# Covering an aromatic, charge-dotted strand surface with a small helical binder

How does a small helical protein hold on to a surface that is greasy and charged at once? The target is a Brassica protein of the pollen Ole e 1 allergen and extensin family. The site is mostly strands and loops, where tyrosines and aliphatic side chains sit among lysines, an arginine and aspartates. A binder has to cover the rings, satisfy the polar groups and place its own charges with care.

Nothing here is measured: structures and outcomes alike are computed, with binding judged by a model's own view of the interface. Whether any of these designs binds in reality is unknown.

Target sequence: MSQNPPTKPYVPEILKVVDGIILCKNGYQTYPIQGAKAKIVCSEPGSYGKDKKDVVIYSDPTDSKGYFHVALTNIKDLLHCRVKLYTSPVEACNNPTNVNKGLTGLPLSMYGYRYHSDKNLKIFSVGPFYFTGHKAAPTTPKY

Starting binder, the first template: LSEAEELLKLAKGYDKDTLLYFYTILNSSKYKEEIKNSKDLKKEYKEFKKFYKKEAKDDPEFKELIKQQ

Structure prediction before any mutation:
Amino acid sequence: MSQNPPTKPYVPEILKVVDGIILCKNGYQTYPIQGAKAKIVCSEPGSYGKDKKDVVIYSDPTDSKGYFHVALTNIKDLLHCRVKLYTSPVEACNNPTNVNKGLTGLPLSMYGYRYHSDKNLKIFSVGPFYFTGHKAAPTTPKY
Amino acid sequence: LSEAEELLKLAKGYDKDTLLYFYTILNSSKYKEEIKNSKDLKKEYKEFKKFYKKEAKDDPEFKELIKQQ
């Protein structure tokens, strides 16, 4: 069987996944955060041409290597999806940074995708994203 | 240190499934530009590729990517 571009999909549609890594940068050292989460925020065109709402998909918690992935089922328009940091469970490293647009949102199209033909799977690799242990600049008010 | 250097060092502690993520990210336009502009990073990137080849020698997706280069 040919391995070159998909000829006859065994699965009716292409599976789409976002993967990434969430890290802690604490001074000199950088290490993965287990249990952190990202979110994917996609703007959908509304009925009758109005944007009615964003669709938000939350990742499962990162594994012990800081790695997450999340399936993008039922998303029609990937061009309007961005990936953002959501939470870190580590109190000593829960201040999000905007490295790789972790605060403002990294477009899925920024790095392109890789295609795994054996699985009919597109993978959009994003990040890495960073939390820090100390606020480098004020981003939130005190409370 | 630079983000690319940190990623190259971190990648050695990951399994082969995650190494493909690092390979993909390091070949993105952002990190490729950082690596291109530094002799030291080019050297570290070559060492990362050798390391990845050892760890993922039976990975068909990696073998295909290496053939293209």

Each candidate carries one or more edits to the template, which is the best design so far. A candidate predicted to bind better becomes the next template.

## The loop after helix 2, and helix 5

What if the loop loses some of its reach? One candidate puts serine in place of Lys30, histidine in place of Tyr31 and glycine in place of Glu64. In the template, Lys30 and Tyr31 both hydrogen-bond to the target's Asn100, Tyr31 also packs against Pro128, and Glu64, on helix 5, has no steady partner. Predicted binding is essentially unchanged, so the template stays. His31 now rests on Tyr111 and Ser30 only grazes it. Perhaps the new aromatic contact offsets the lost hydrogen bonds.

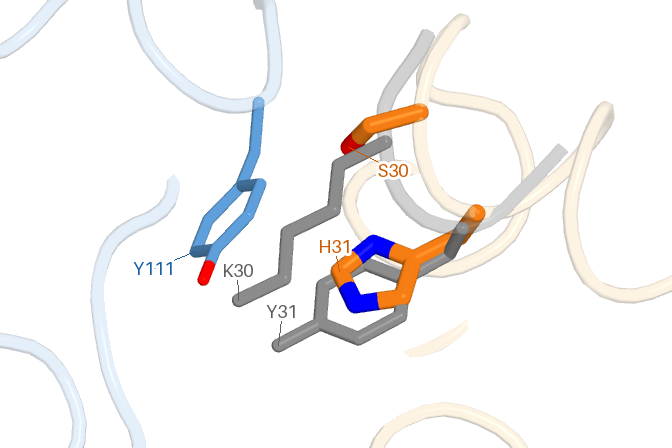
Histidine in place of Tyr31 and serine in place of Lys30 near the target's Tyr111, with old side chains gray, new ones orange and the target blue. Each close-up shows one of several predicted models, with close polar atoms joined by dashes; a bond that most other predictions lack is treated as absent in the text.

## Helix 2 and helix 1 against the strands

Can a larger ring on helix 2 pay for a tyrosine given up in the loop before it? The edits are phenylalanine in place of Thr24, which touches only Ser125, and proline in place of Tyr14, which packs on Ile21 and Lys65 and hydrogen-bonds to Lys65's backbone. The candidate outperforms the template in silico and replaces it. Pro14 has no steady contact, while Phe24 spreads over Tyr111, Tyr113, Arg114 and Ser125. The broad aromatic surface probably helps, though the pair is tested only together.

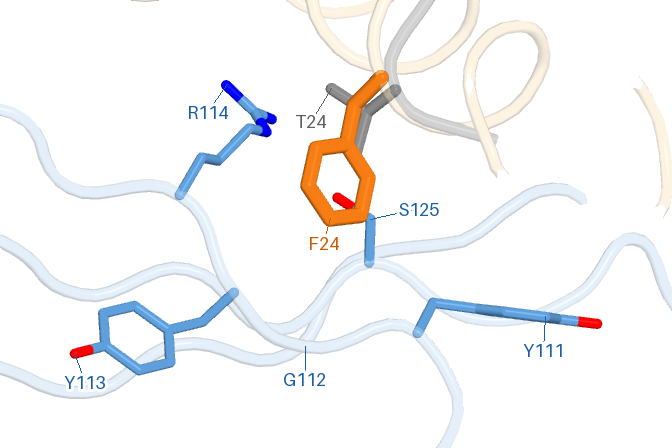
Phenylalanine in place of Thr24, with the target's Tyr111, Gly112, Tyr113, Arg114 and Ser125.

Is a charge or a greasy side chain better at position 6 of helix 1? There Glu6 forms a salt bridge with the target's Lys25, hydrogen-bonds to Thr30 and Tyr130, and packs on Thr30. This candidate places leucine in place of Glu6, glutamine in place of Leu1, which grazes Lys25 and Tyr28, and methionine in place of Ile25, which packs on Tyr111 and Ser125. It is expected to be a stronger binder, and becomes the template. Leu6 packs on Thr30 and Tyr130, Met25 keeps its neighbors, and Gln1 finds none. Leucine's nonpolar surface may suit Tyr130's ring, but the three edits are not separated.

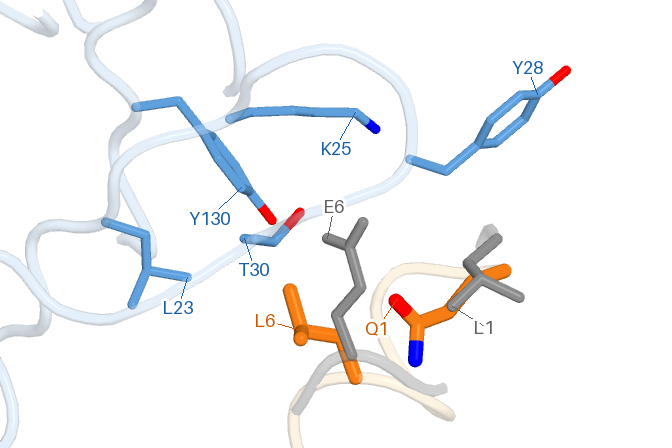
Leucine in place of Glu6 and glutamine in place of Leu1, with the target's Leu23, Lys25, Tyr28, Thr30 and Tyr130.

## The middle and end of helix 2

How much of Tyr21's work can a plain greasy side chain do? Tyr21 packs among Asp19, Gly20, Ile21, Tyr67, Ser125 and Val126 of the target and hydrogen-bonds to Val126's backbone. The only edit is leucine in place of Tyr21. Predicted binding is sharply reduced, and the template stands. The model no longer settles on a docked arrangement, so there are no new contacts to read. Leucine is nonpolar but has neither the ring nor the hydroxyl, which likely matters here.

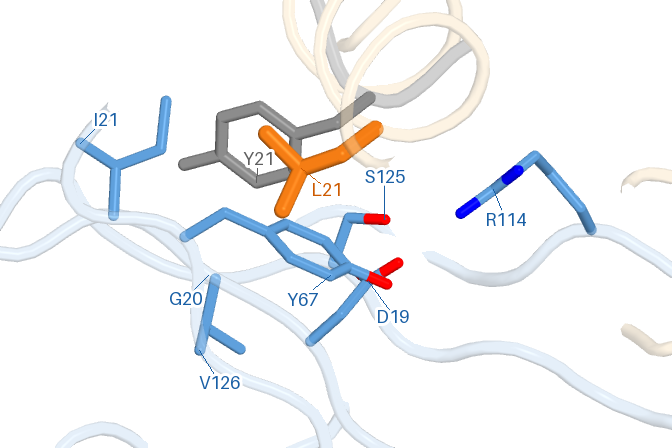
Leucine in place of Tyr21, with the target's Asp19, Gly20, Ile21, Tyr67, Arg114, Ser125 and Val126.

Can helix 2 be trimmed at both ends? Here glycine stands in place of Asp17, which packs on Tyr67, and valine in place of Met25, which packs on Tyr111 and Ser125. The candidate is expected to bind far more weakly and is set aside. Gly17 merely grazes Tyr67, and Val25 keeps Tyr111 but not Ser125. Both edits shrink a side chain, so lost contact area is a fair guess, with the blame unassigned.

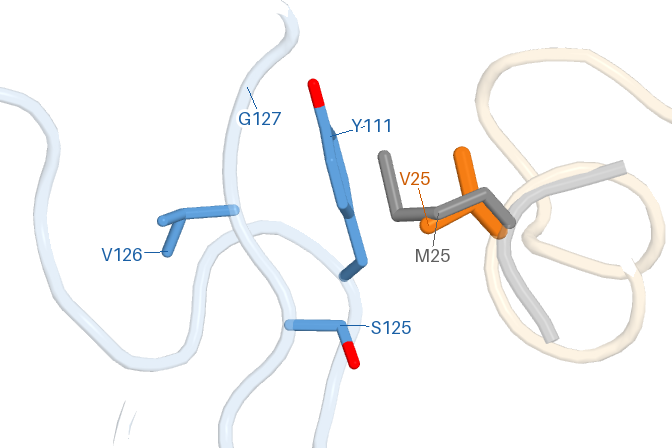
Valine in place of Met25, with the target's Tyr111, Ser125, Val126 and Gly127.

## The outer helices and the loop between

Do the binder's glutamates matter for their exact shape and charge? Glu3 hydrogen-bonds to Asn100 and Tyr130 and packs on Pro128; Glu61 hydrogen-bonds to and packs on His116; Glu64 now hydrogen-bonds to Ser117. The edits are serine in place of Glu3, aspartate in place of Glu61 and glutamine in place of Glu64. In silico the candidate underperforms by a wide margin, leaving the template as it was. No trustworthy pose emerges. Shorter side chains at 3 and 61 may fall short of their partners, but the edits cannot be told apart.

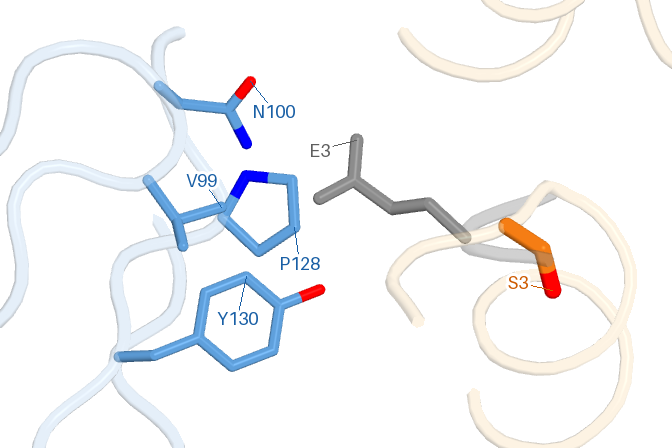
Serine in place of Glu3, laid onto the earlier pose, with the target's Val99, Asn100, Pro128 and Tyr130.

Could a small polar residue serve at position 21 if the loop gains a ring? Serine in place of Tyr21 gives up the contacts described above, while phenylalanine in place of Lys30 replaces a side chain that packs on Tyr111 and hydrogen-bonds to it and to Asn100. A large drop in predicted binding follows, and the template is kept. Again the docked arrangement is unclear. Serine has a hydroxyl but no ring, which may be part of the cause; the effect of Phe30 is hidden.

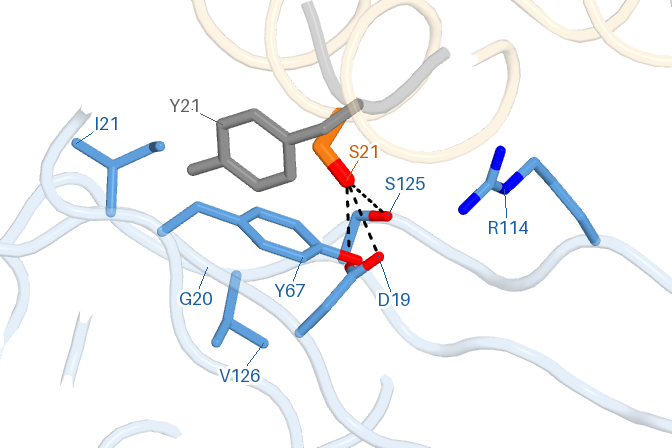
Serine in place of Tyr21, with the target's Asp19, Gly20, Ile21, Tyr67, Arg114, Ser125 and Val126.

If leucine suits position 6, does a bigger ring suit it too? The edits are phenylalanine in place of Leu6, which packs on Thr30 and Tyr130, and serine in place of Lys30, with its contacts to Asn100 and Tyr111. Predicted affinity falls steeply, and the template remains. Phe6 meets Leu23 and Thr30 but leaves Tyr130, Ser30 has no steady contact, and Phe24 loses Tyr111. The larger ring may fit less well, yet the loss of Lys30 could equally contribute.

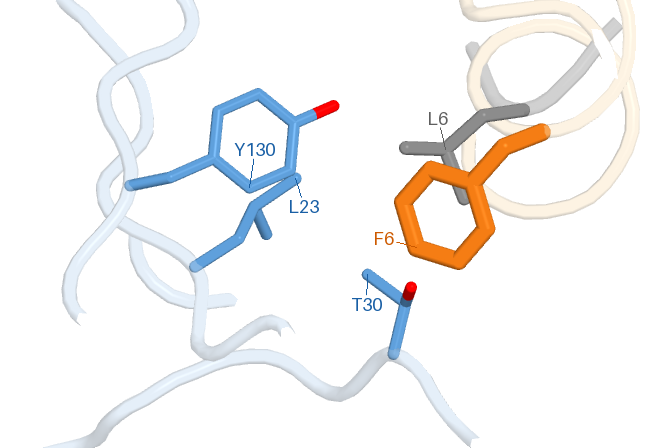
Phenylalanine in place of Leu6, with the target's Leu23, Thr30 and Tyr130.

What happens where the template touches the target only lightly? Leu20 grazes Arg114, and Tyr31 grazes Gly127 and Pro128. Alanine goes in place of Leu20 and phenylalanine in place of Tyr31. Predicted binding is about the same, so nothing is carried forward. Ala20 packs on Arg114 and Phe31 still brushes Pro128. Side chains with so little contact probably have little to lose.

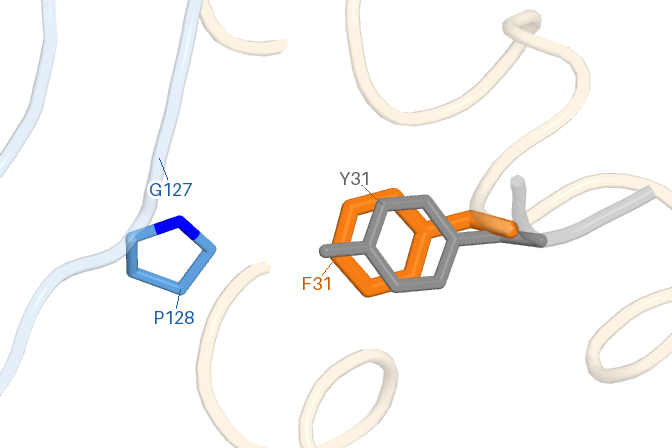
Phenylalanine in place of Tyr31, with the target's Gly127 and Pro128.

## The turn between helices 1 and 2, and helix 1 itself

Would the original tyrosine be welcome again at position 14? This candidate has tyrosine in place of Pro14, which only grazes Lys65, and glutamate in place of Asp17, which packs on Tyr67. It is expected to be a much weaker binder, and the template holds. Tyr14 does pack on Lys65 and hydrogen-bond to its backbone, but Glu17 loses Tyr67, and helix 5 loses hydrogen bonds to Ser117 and Tyr115. The contacts do not show which edit is responsible.

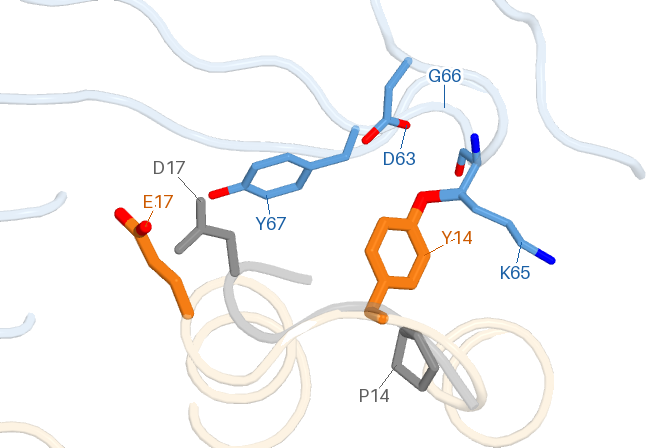
Tyrosine in place of Pro14 and glutamate in place of Asp17, with the target's Asp63, Lys65, Gly66 and Tyr67.

Can helix 1 trade polarity for grease at position 3 and take a proline at position 10? The edits are isoleucine in place of Glu3, with its contacts to Asn100, Pro128 and Tyr130, and proline in place of Leu10, which packs on Leu23 and Pro32. Predicted binding drops heavily, and the template is retained. No reliable pose remains. Isoleucine's side chain cannot hydrogen-bond and proline tends to disrupt helices, so either edit could be at fault.

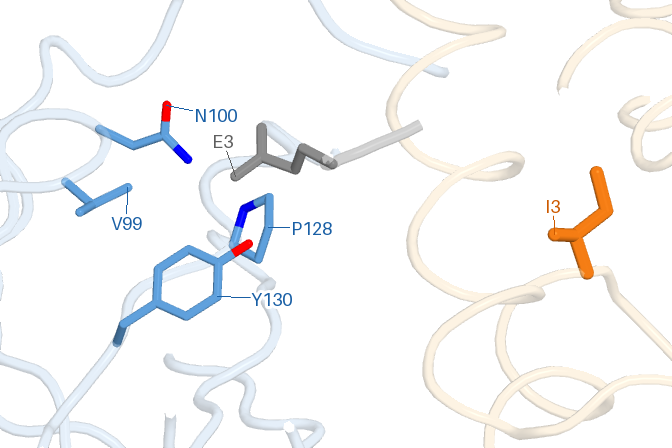
Isoleucine in place of Glu3, laid onto the earlier pose, with the target's Val99, Asn100, Pro128 and Tyr130.

## Helix 2 once more

How much does the ring at position 24 contribute by itself? Phe24 packs on Tyr111, Gly112, Tyr113, Arg114 and Ser125. The single edit is threonine in place of Phe24. The candidate is expected to have greatly reduced affinity, and the template stays. Thr24 reaches only Ser125. Threonine is small and not aromatic, so it probably leaves the neighboring tyrosines uncovered.

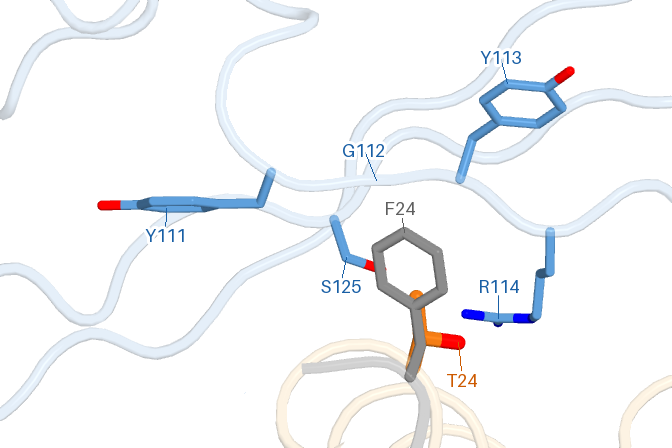
Threonine in place of Phe24, with the target's Tyr111, Gly112, Tyr113, Arg114 and Ser125.

Does an amide do at position 21 what a phenol does? Asparagine in place of Tyr21 is the lone edit, set among the same neighbors as before. It underperforms badly in silico, and the template is unchanged. The pose is lost once more. Asparagine can hydrogen-bond but has no ring, so polarity alone seems not to be enough.

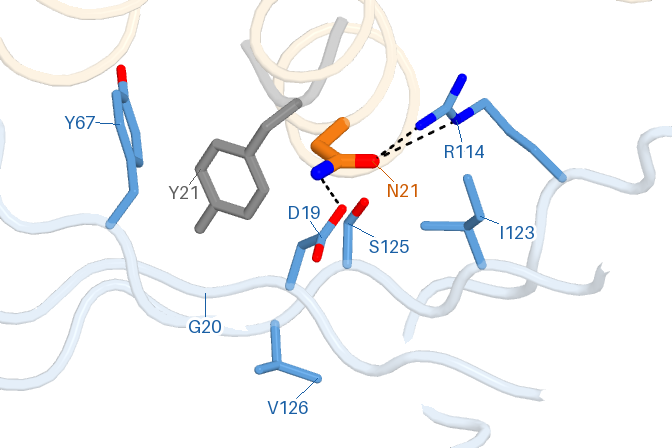
Asparagine in place of Tyr21, with the target's Asp19, Gly20, Tyr67, Arg114, Ile123, Ser125 and Val126.

Can other nonpolar side chains share the work along this edge? Phenylalanine goes in place of Leu20 and methionine in place of Tyr31, both light touches in the template, and leucine in place of Met25, which packs on Tyr111 and Ser125. Predicted binding is reduced, and the template is kept. The binder sits differently: Leu25 packs on Lys65, Met31 grazes Tyr67 and Phe20 has no steady contact. With the whole pose shifted, no single edit can be blamed.

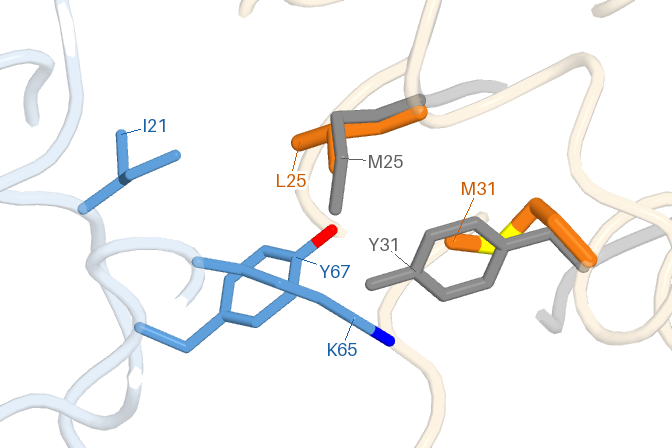
Leucine in place of Met25 and methionine in place of Tyr31, with the old binder laid onto the new pose and the target's Ile21, Lys65 and Tyr67.

## The turn near Lys65, and the inner side of helix 2

What does a negative charge do beside Lys65? Gly13 only grazes that lysine, and the sole edit is aspartate in place of Gly13. The candidate is expected to enhance affinity and becomes the template. Asp13 forms a salt bridge with Lys65, its backbone hydrogen-bonds to the same residue, and Thr18 now packs there too. Opposite charges offer the simplest explanation.

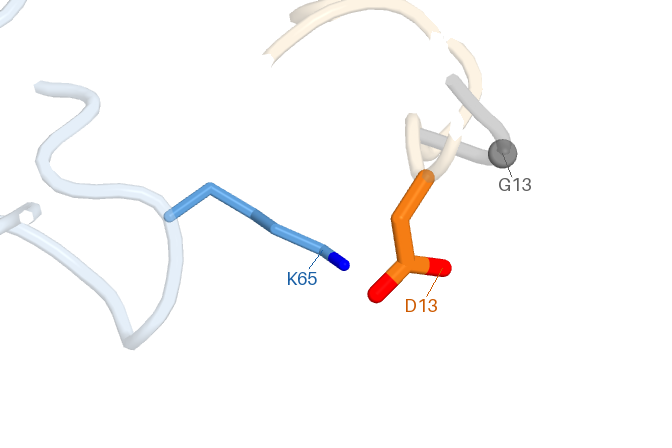
Aspartate in place of Gly13, with the target's Lys65.

Can a long, charged side chain in the loop make up for a smaller one on helix 2? Valine goes in place of Phe22, which packs on Ile21, and arginine in place of Tyr31, which grazes Gly127 and Pro128. Predicted binding is far lower, so the template survives. Arg31 actually gains contacts, packing on Tyr111 and hydrogen-bonding to Gly127's backbone, but Val22 loses Ile21 and Glu3 loses Pro128 and Tyr130. Valine's smaller size may explain the first loss, though the edits are tested only together.

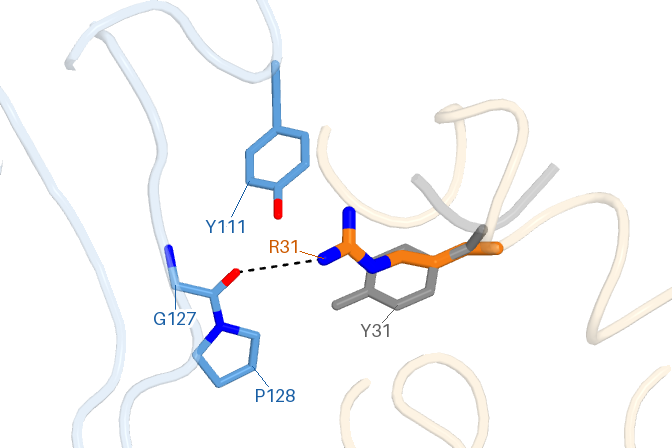
Arginine in place of Tyr31, with the target's Tyr111, Gly127 and Pro128.

## The finished interface

The last template, with aspartate at position 13, is the best design overall and is predicted to bind far better than the starting one.

Final binder: QSEAELLLKLAKDPDKDTLLYFYFMLNSSKYKEEIKNSKDLKKEYKEFKKFYKKEAKDDPEFKELIKQQ

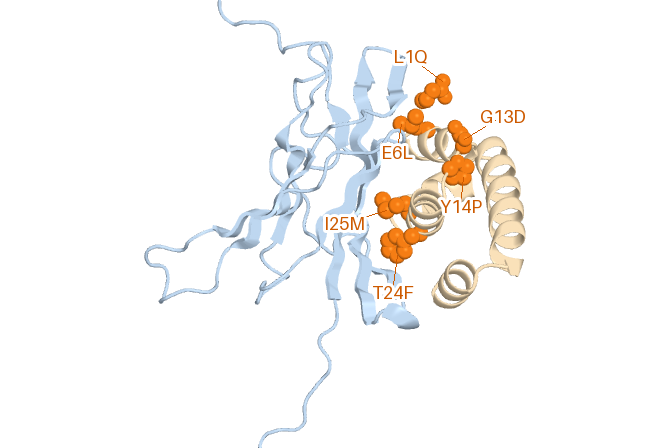
The whole final complex, target pale blue and binder pale orange, with the side chains that differ from the start as orange spheres.

## What this target wants from a binder

The predictions favor a helix 2 that presents aromatic rings. Position 21 wants tyrosine: leucine and asparagine each fail alone, and serine fails in company, so neither grease nor polarity seems to suffice. Position 24 wants phenylalanine over Tyr111, Tyr113 and Arg114, since threonine alone costs a great deal. Near Lys65, aspartate at position 13 is favored by a single-edit test.

Other lessons are less certain because edits came together. Leucine at 6, methionine at 25 and phenylalanine at 22 look suitable, as do Glu3 near Asn100 and Tyr130 and Asp17 against Tyr67. Positions 20 and 31 tolerate some change, but not every combination. Lys30 is ambiguous: its loss appears in both a neutral candidate and poor ones.

What to avoid is shrinking the central rings, or assuming that an added contact means stronger predicted binding. Asp15 also remains close to the target's Asp63, a pairing of like charges that no candidate tests.